# Nanobody variants against a putative transcriptional regulator from Brucellaceae

The nanobody covered a largely helical surface of its target, a putative transcriptional regulator from Brucellaceae, where aliphatic side chains lay among charged residues and short connecting loops. All structures and outcomes below were computed with a structure prediction model, not measured, and real binding may differ.

Target sequence: MQIKVNIKARMAQAGIRNRELAPILGLNEPNTSLLINGKFKTISYEQMATLCKTLSCQPNDLFELVQ

Starting nanobody: EVQLVESGGGLVQPGGSLRLSCAASGRTDDILFMAWYRQAPGKGRELVAGISFFGKANYADSVKGRFTISRDNAKNTLYLQMNSLRPEDTAVYYCAATAVRRLGSGGRRGELRTYWGQGTLVTVSS

Folding the sequences together gives this model.
């Protein structure tokens, strides 16, 4: 059982690049890349809210529980 | 759409202080990031400081420790406190806001747009 991270796919659908997202998240570009590729162990409520607002989606659009 | 109006520029002696304000109006709920840029005569526009919606600030190296960016979400107002001013800080200062603009049917696609104010002149001179 694991979490599939769909942030990168939603960014592509929205036409939003890492360089544009990084300052909005308050991260540098390398750390933004780690976040969008699911390499972080955790995500804050603020980061979740920022992603959802920027990408016009809900948390379950970005994170999917898979068996 | 977002409209931005800067104020607080002026003439000040080296070592002095100024506080810039930027009032945001329009669709301010869509703002994700705000920043101050400056443009000195004959130079390109450069980032001075930025602040995310949740208040995380970043600064250009040239202003760290001297300038403080802040945001009052209730008043939709961005501030720049400028201390220990130097002649090289002389520039037109611009407020910028990055907002998400919904596109397509049902608003599923988003586009980031940057909105600019008219600028306010800061002159640091003896």
């Amino acid at each position: 059982m694991q979490i599939k991270v769909n942030i990168k796919a939603r960014m592509a659908q929205a036409g939003i690049r890492n360089r544009e997202l990084a300052p909005i998240l308050g991260l540098n570009e390398p750390n933004t890349s780690l976040l969008i590729n699911g390499k972080f162990k955790t995500i804050s409520y603020e980061q979740m809210a920022t992603l959802c607002k920027t990408l016009s989606c809900q948390p379950n659009d970005l994170f999917e529980l898979v068996q | 759409e977002v409209q931005l109006v800067e104020s607080g520029g002026g003439l000040v002696q080296p070592g002095g202080s100024l506080r810039l304000s930027c009032a945001a109006s329009g669709r301010t709920d869509d703002i994700l990031f705000m920043a101050w840029y400056r443009q000195a005569p004959g130079k390109g526009r450069e980032l001075v400081a930025g602040i995310s919606f949740f208040g995380k600030a970043n600064y250009a190296d040239s202003v760290k420790g001297r300038f403080t960016i802040s945001r009052d979400n209730a008043k939709n107002t961005l501030y720049l406190q400028m201390n220990s001013l130097r002649p090289e800080d002389t520039a037109v200062y611009y407020c910028a806001a990055t907002a998400v603009r919904r596109l397509g049917s049902g608003g599923r696609r988003g586009e980031l747009r940057t909105y600019w104010g008219q600028g306010t002149l800061v002159t640091v001179s003896s």

Residues were numbered sequentially along each chain, without an antibody numbering scheme. Initially, the nanobody's CDR1 loop met target Pro23, Ile24, Lys53 and Thr54. CDR2 met target Gly26, Glu46 and Ala49, and CDR3 met target Ile16, Glu20, Ile24 and Ser56. Each step mutated the baseline, the best nanobody so far, and was compared with it. Only improvements were carried forward.

## 1. Positions 54 and 112

Phenylalanine 54 to threonine was combined with leucine 112 to proline. In CDR2, Phe54 had rested against target Glu46 and Ala49, while Leu112 in CDR3 had covered target Ile16, Glu20 and Ile24. The variant ranked lower and was dropped. It could not be placed reliably on the target. Both mutations probably removed useful nonpolar surface, and proline may have distorted CDR3, but their effects were not separated.

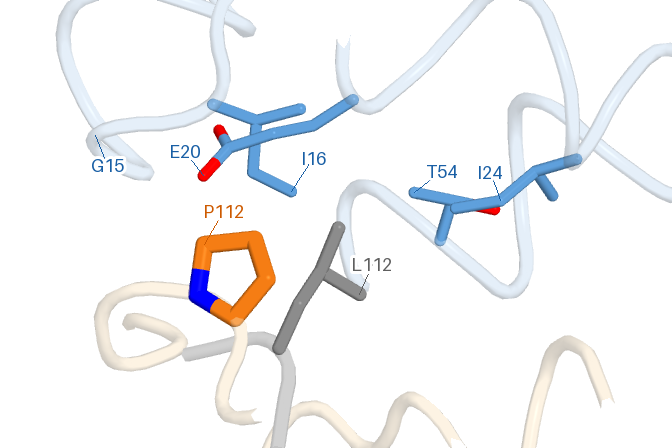
Leucine 112 to proline near target Ile16, Glu20 and Ile24, with the old side chain gray, the new one orange and target residues blue. Only one of the repeated predictions is pictured each time, with dashes for its possible hydrogen bonds; the discussion ignores those that don't recur across predictions.

## 2. Position 29

Aspartate 29 to glycine removed the side chain of a CDR1 residue whose backbone hydrogen-bonded to target Lys53. The mutation was predicted to be tolerated, and the baseline stood. Glycine made the same bond, suggesting that the carboxylate contributed little.

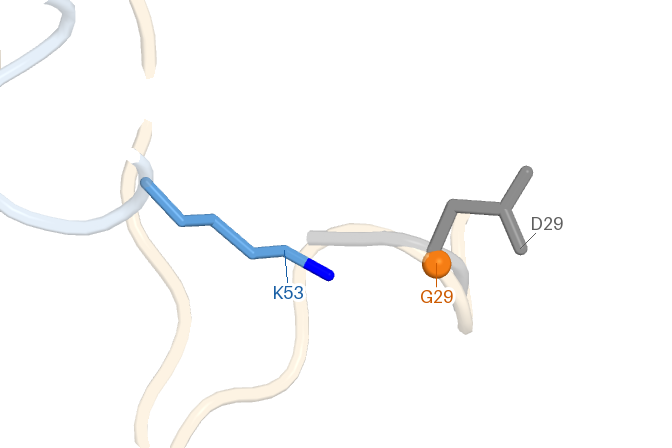
Aspartate 29 to glycine beside target Lys53.

## 3. Positions 32 and 53

This step paired leucine 32 to valine in CDR1 with phenylalanine 53 to tyrosine in CDR2. Leu32 had contacted target Ile24, Lys53 and Thr54, whereas Phe53 had no consistent partner. Predicted affinity rose, and both mutations entered the baseline.

Val32 retained target Ile24 and Lys53, Tyr53 grazed the same pair, and nanobody Val100 gained contact with target Thr54. The shorter valine may have let neighboring loops settle closer, although tyrosine could also have contributed.

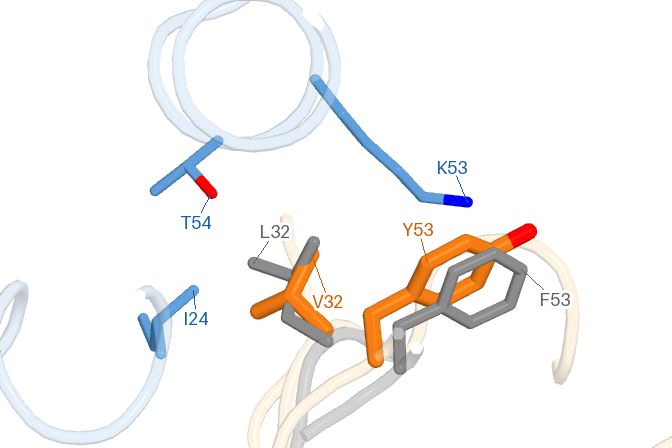
Leucine 32 to valine and phenylalanine 53 to tyrosine, with target Ile24, Lys53 and Thr54.

## 4. Positions 52 and 53

Serine 52 to lysine and tyrosine 53 to glutamate altered adjacent CDR2 residues. Ser52 had lightly touched target Pro23, Ile24 and Gly26, and Tyr53 had brushed target Ile24 and Lys53. The variant ranked far lower and was discarded. No dependable binding geometry emerged. Two charges near the nonpolar target Ile24 may have been costly to remove from water, though neither could be blamed individually.

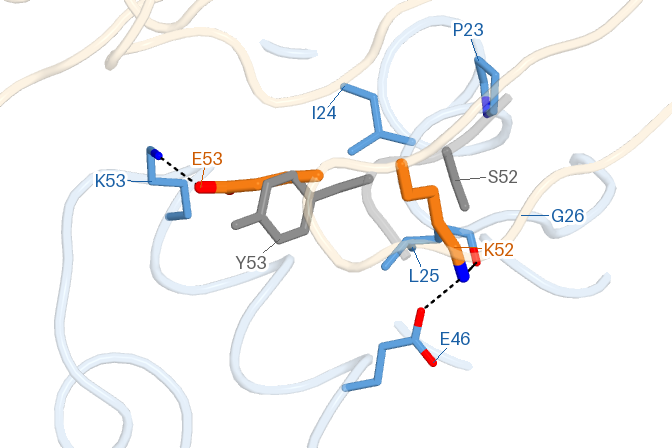
Serine 52 to lysine and tyrosine 53 to glutamate, with target Pro23, Ile24, Gly26 and Lys53.

## 5. Position 32

Valine 32 to phenylalanine enlarged a side chain lying against target Ile24 and Lys53. Predicted affinity fell sharply, so valine stayed. The nanobody's placement became uncertain, plausibly because the space occupied by valine could not hold an aromatic ring.

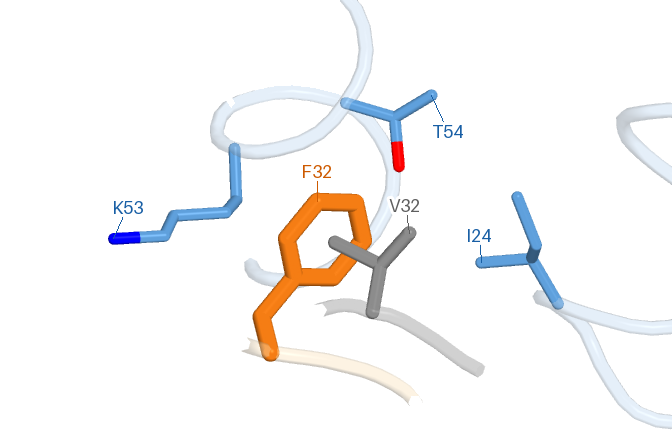
Valine 32 to phenylalanine near target Ile24, Lys53 and Thr54.

## 6. Position 29

Aspartate 29 to phenylalanine put a ring on the residue whose backbone bonded to target Lys53. The ranking hardly moved, and aspartate was kept. The bond persisted, as it had with glycine, consistent with a contact that needed no particular side chain.

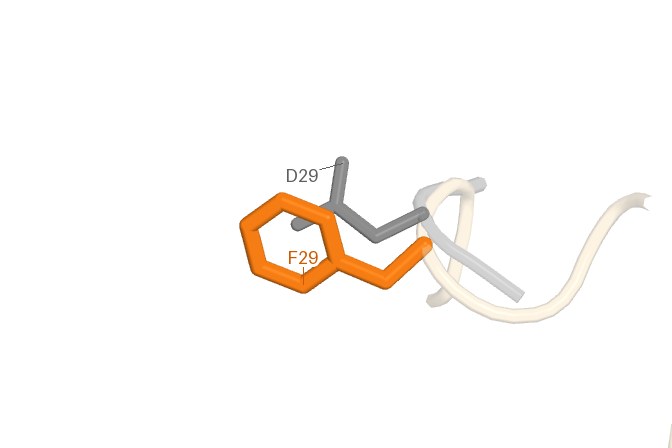
Aspartate 29 to phenylalanine, with no target residue close enough to be drawn.

## 7. Position 110

Glycine 110 to leucine added a side chain where CDR3 had only skimmed target Ala14 and Ser56. The modelled interface improved, and this variant became the baseline.

Leu110 nestled against target Ala14, Ile16, Leu55 and Ser56 and formed a backbone-to-backbone hydrogen bond with that alanine. Elsewhere, nanobody Val32, Tyr53 and Phe54 gained packing against target Thr54, Lys53 and Thr50, respectively. Leucine probably covered a nonpolar patch that glycine had left open, helping to seat the other loops.

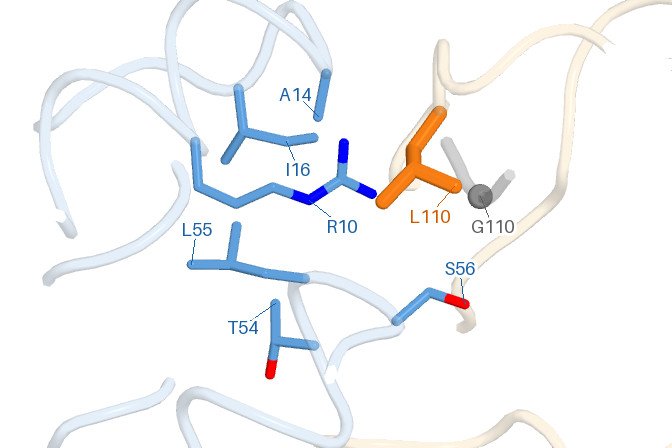
Glycine 110 to leucine among target Ala14, Ile16, Leu55 and Ser56.

## 8. Position 109

Arginine 109 to isoleucine replaced a CDR3 residue in marginal contact with target Gln13, Ala14 and Gly15. The mutation was predicted to be damaging and was not retained. Isoleucine merely brushed target Gln13 and Ala14. These faint contacts did not explain the result, though a polar residue may suit this edge of the interface better.

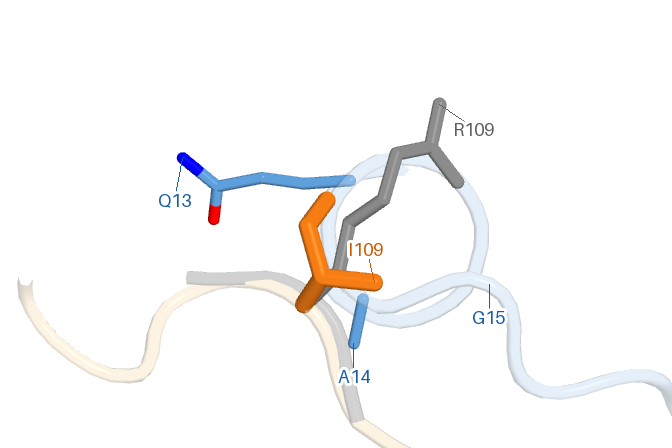
Arginine 109 to isoleucine beside target Gln13, Ala14 and Gly15.

## 9. Position 54

Phenylalanine 54 to asparagine removed a ring that, in this baseline, lay against target Ala49 and Thr50. The variant ranked lower, leaving phenylalanine in place. Asparagine contacted target Glu46 instead. Its small polar amide probably could not replace the ring's broad contact with the helix, in line with the threonine variant of step 1.

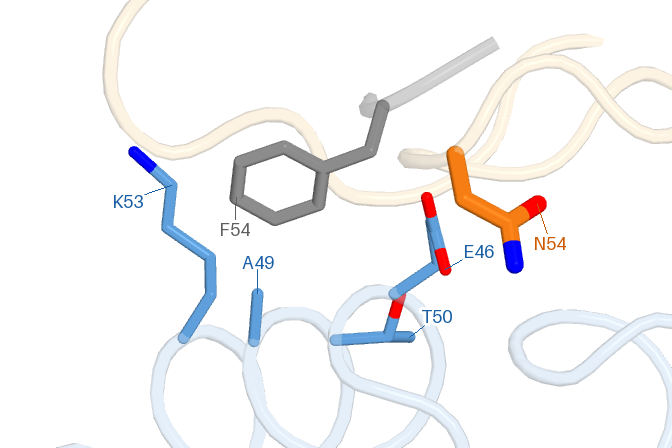
Phenylalanine 54 to asparagine near target Glu46, Ala49 and Thr50.

## 10. Position 98

Threonine 98 to valine exchanged a hydroxyl for a methyl group at a CDR3 position just reaching target Ile24. Predicted affinity was essentially unchanged, and threonine remained. The similarly shaped valine made the same slight contact, so the hydroxyl appeared dispensable.

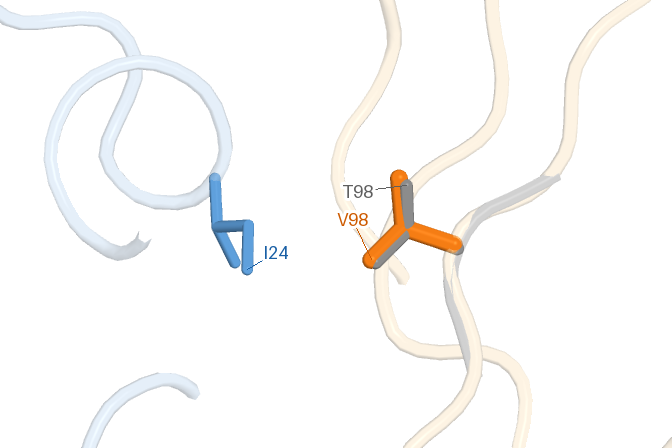
Threonine 98 to valine beside target Ile24.

## 11. Position 32

Valine 32 to leucine restored the starting residue at a site now touching target Ile24, Lys53 and Thr54. This was predicted to destabilize the complex severely, and valine was retained.

Leucine reached the same three residues, but nanobody Arg108 lost its backbone hydrogen bond to target Arg10, and nanobody Leu112 lost contact with target Thr54. The longer side chain may have propped the nanobody away from the surface, disturbing CDR3. This single mutation showed that valine mattered in its own right, at least in this baseline.

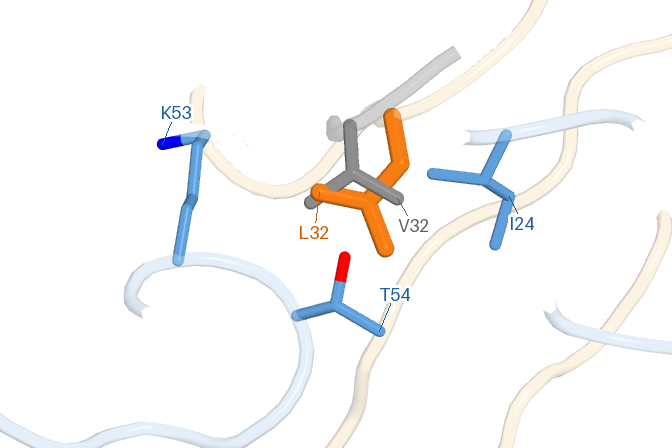
Valine 32 to leucine with target Ile24, Lys53 and Thr54.

## 12. Position 33

Phenylalanine 33 to tryptophan enlarged the CDR1 ring resting on target Pro23 and Ile24. The variant ranked about level with the baseline and was not adopted. Tryptophan kept both contacts and added a hydrogen bond to the backbone of target Pro23. That bond may have only replaced one to water, bringing no net gain.

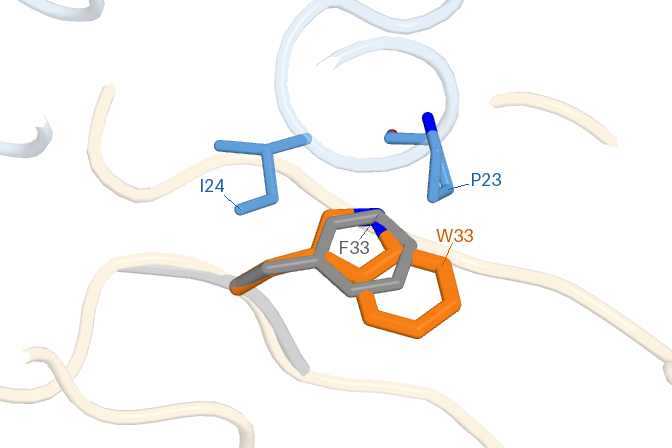
Phenylalanine 33 to tryptophan against target Pro23 and Ile24.

## 13. Position 100

Valine 100 to glutamate introduced a charge where CDR3 now lightly touched target Lys53 and Thr54. The modelled interface deteriorated markedly, and the mutation was dropped.

Glutamate packed against target Thr54, but nanobody Val32 and Leu112 both lost that residue, and Leu112 also lost target Ile24. Despite the nearby lysine, a carboxylate seemingly disrupted this largely nonpolar cluster.

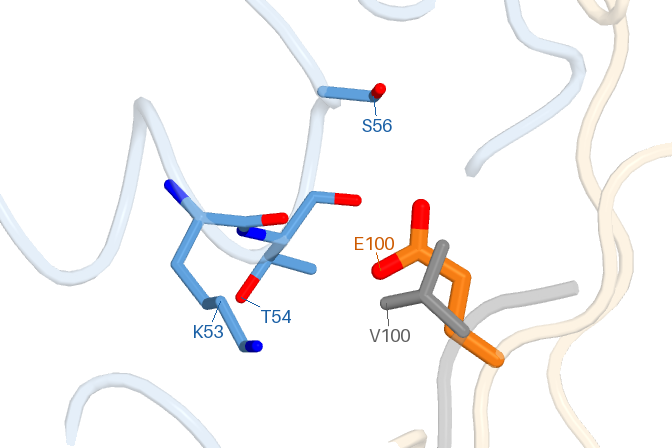
Valine 100 to glutamate near target Lys53, Thr54 and Ser56.

## 14. Positions 29 and 109

Aspartate 29 to valine accompanied arginine 109 to phenylalanine. Asp29 had bonded through its backbone to target Lys53, and Arg109 had skimmed target Gln13, Ala14 and Gly15. Predicted affinity fell steeply, and neither mutation was kept.

Both new residues preserved those contacts, yet nanobody Arg108 lost its bond to target Arg10, and nanobody Leu112 parted from target Thr54. Earlier steps made position 109 the likelier cause, although an effect of Val29 could not be excluded.

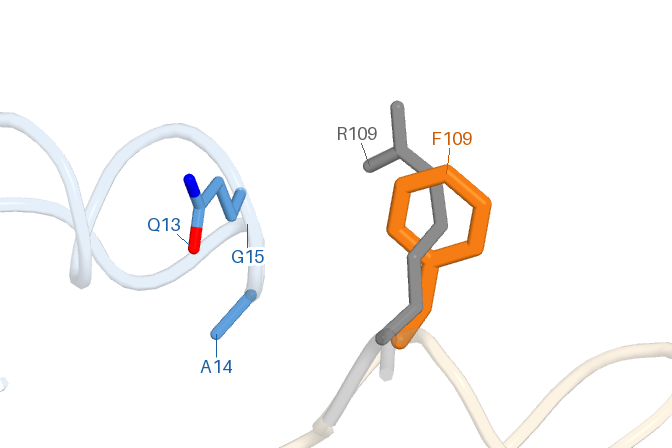
Arginine 109 to phenylalanine beside target Gln13, Ala14 and Gly15.

## 15. Position 108

Arginine 108 to lysine conserved the charge of a CDR3 residue that lay against target Gln13 and bonded through its backbone to target Arg10. The exchange was predicted to be tolerated, leaving the baseline unchanged. Lysine maintained both interactions, although nanobody Leu112 lost contact with target Thr54. Either long, basic side chain apparently served.

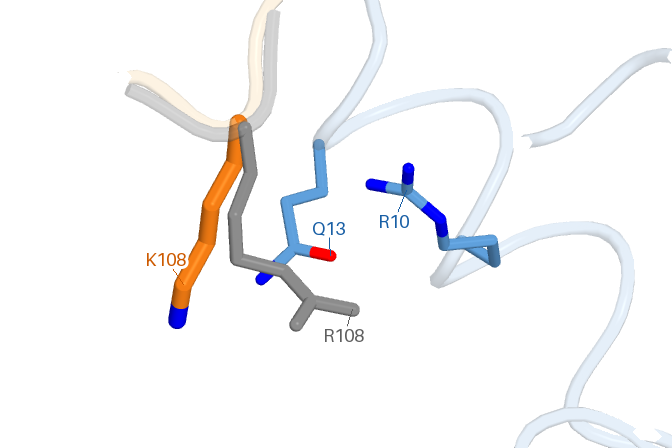
Arginine 108 to lysine with target Arg10 and Gln13.

## 16. Positions 32 and 110

Valine 32 to lysine was made together with leucine 110 to lysine. Val32 had contacted target Ile24, Lys53 and Thr54, and Leu110 had covered target Ala14, Ile16, Leu55 and Ser56. The pair ranked much lower and was discarded. The prediction yielded no trustworthy arrangement of the complex. Long, charged side chains probably suited these snug sites poorly, but each mutation's share remained unknown.

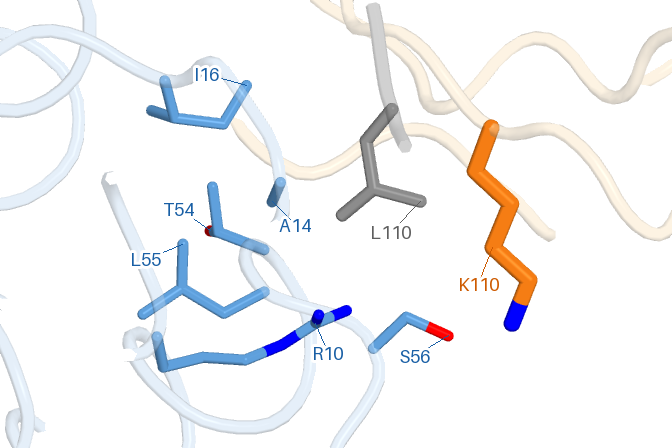
Leucine 110 to lysine, laid onto the baseline's pose, near target Ala14, Ile16, Leu55 and Ser56.

## 17. Position 52

Serine 52 to aspartate added a charge at a position grazing target Ile24 and Thr50. The mutation was predicted to destabilize the complex, so serine stayed.

Aspartate made the same light contacts, and nanobody Asn58 reached target Gly26. In CDR1, however, Asp29 lost its bond to target Lys53, and Val32 lost target Ile24 and Thr54. Accommodating the carboxylate may have shifted the nanobody at that loop's expense.

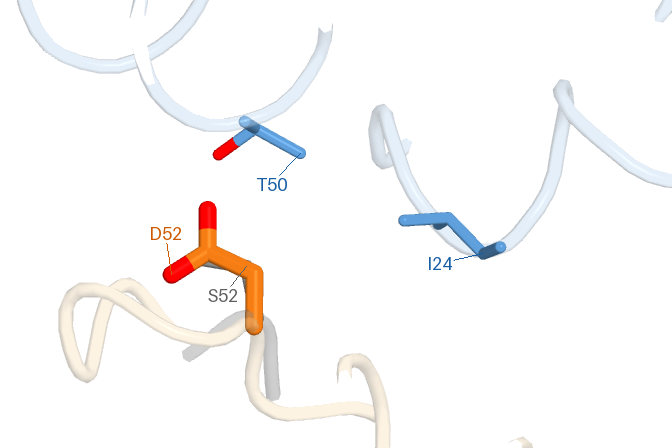
Serine 52 to aspartate near target Ile24 and Thr50.

## 18. Positions 98 and 108

This step combined threonine 98 to leucine with arginine 108 to tyrosine. Thr98 had scarcely reached target Ile24, while Arg108 had engaged target Arg10 and Gln13. The modelled interface deteriorated, and the baseline stood.

Leu98 packed more fully against target Ile24. Tyr108 retained target Gln13 but lacked the backbone bond to target Arg10, and nanobody Leu112 lost target Thr54. Either mutation could have displaced CDR3 enough to outweigh the added packing.

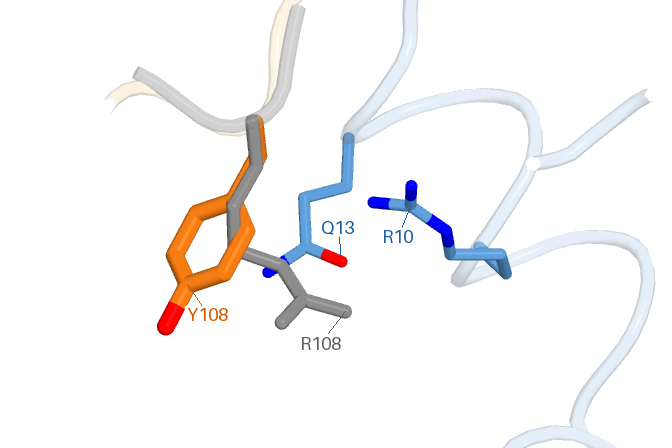
Arginine 108 to tyrosine with target Arg10 and Gln13.

## 19. Position 52

Serine 52 to threonine added a methyl group to a residue in slight contact with target Ile24 and Thr50. The mutation was predicted to be advantageous and was carried forward.

Thr52 lightly touched target Pro23, Ile24, Leu25 and Gly26, and nanobody Lys56 regained a hydrogen bond to the backbone of target Gly26 that the starting design had made. Nanobody Val32, Tyr53 and Phe54 gave up the packing acquired in step 7. The small, neutral, branched side chain may have steadied CDR2 against the target loop, compensating for those losses.

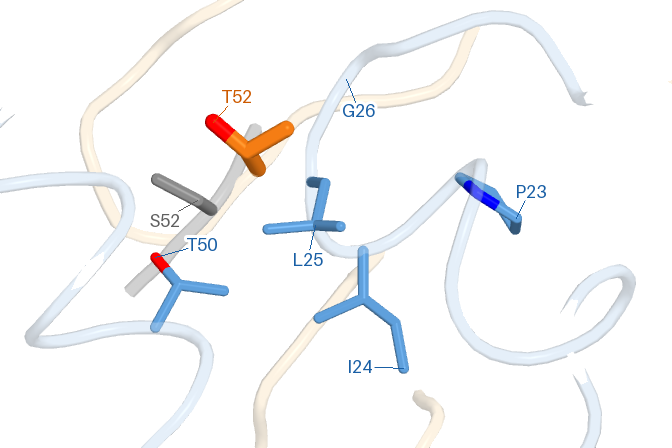
Serine 52 to threonine near target Pro23, Ile24, Leu25, Gly26 and Thr50.

## The resulting design and the target's preferences

The best design carried leucine 32 to valine, serine 52 to threonine, phenylalanine 53 to tyrosine and glycine 110 to leucine. It ranked far higher than the start, and its interface was predicted with moderate confidence.

Final nanobody: EVQLVESGGGLVQPGGSLRLSCAASGRTDDIVFMAWYRQAPGKGRELVAGITYFGKANYADSVKGRFTISRDNAKNTLYLQMNSLRPEDTAVYYCAATAVRRLGSGGRRLELRTYWGQGTLVTVSS

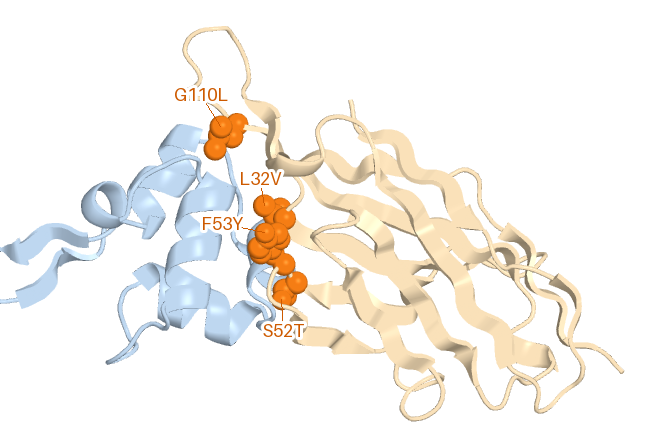
The whole final complex, with the target pale blue, the nanobody pale orange and side chains that differ from the start as orange spheres.

The predictions favored a closely fitted nonpolar center. Nanobody Leu110 covered the patch around target Ala14, Ile16 and Leu55, while nanobody Val32, Val100 and Leu112 gathered around target Ile24 and Thr54. Size mattered at nanobody position 32, where even leucine appeared too large. Aromatic rings suited the flanks, with phenylalanine or tryptophan at position 33 over target Pro23 and Ile24, and phenylalanine at position 54 against target Glu46 and Ala49. Small, neutral threonine did best at position 52.

Around this center, nanobody Lys56 and Arg102, neither of which was varied, hydrogen-bonded to target Gly26 and Ser56, respectively. Backbone bonds linked nanobody position 29, which accepted very different side chains, to target Lys53, and position 108, which accepted arginine or lysine, to target Arg10. The predictions favored avoiding charge at nanobody positions 52 and 100, and probably at 32 and 110, as well as extra bulk at 32, small polar residues at 54 and hydrophobic replacements for Arg109.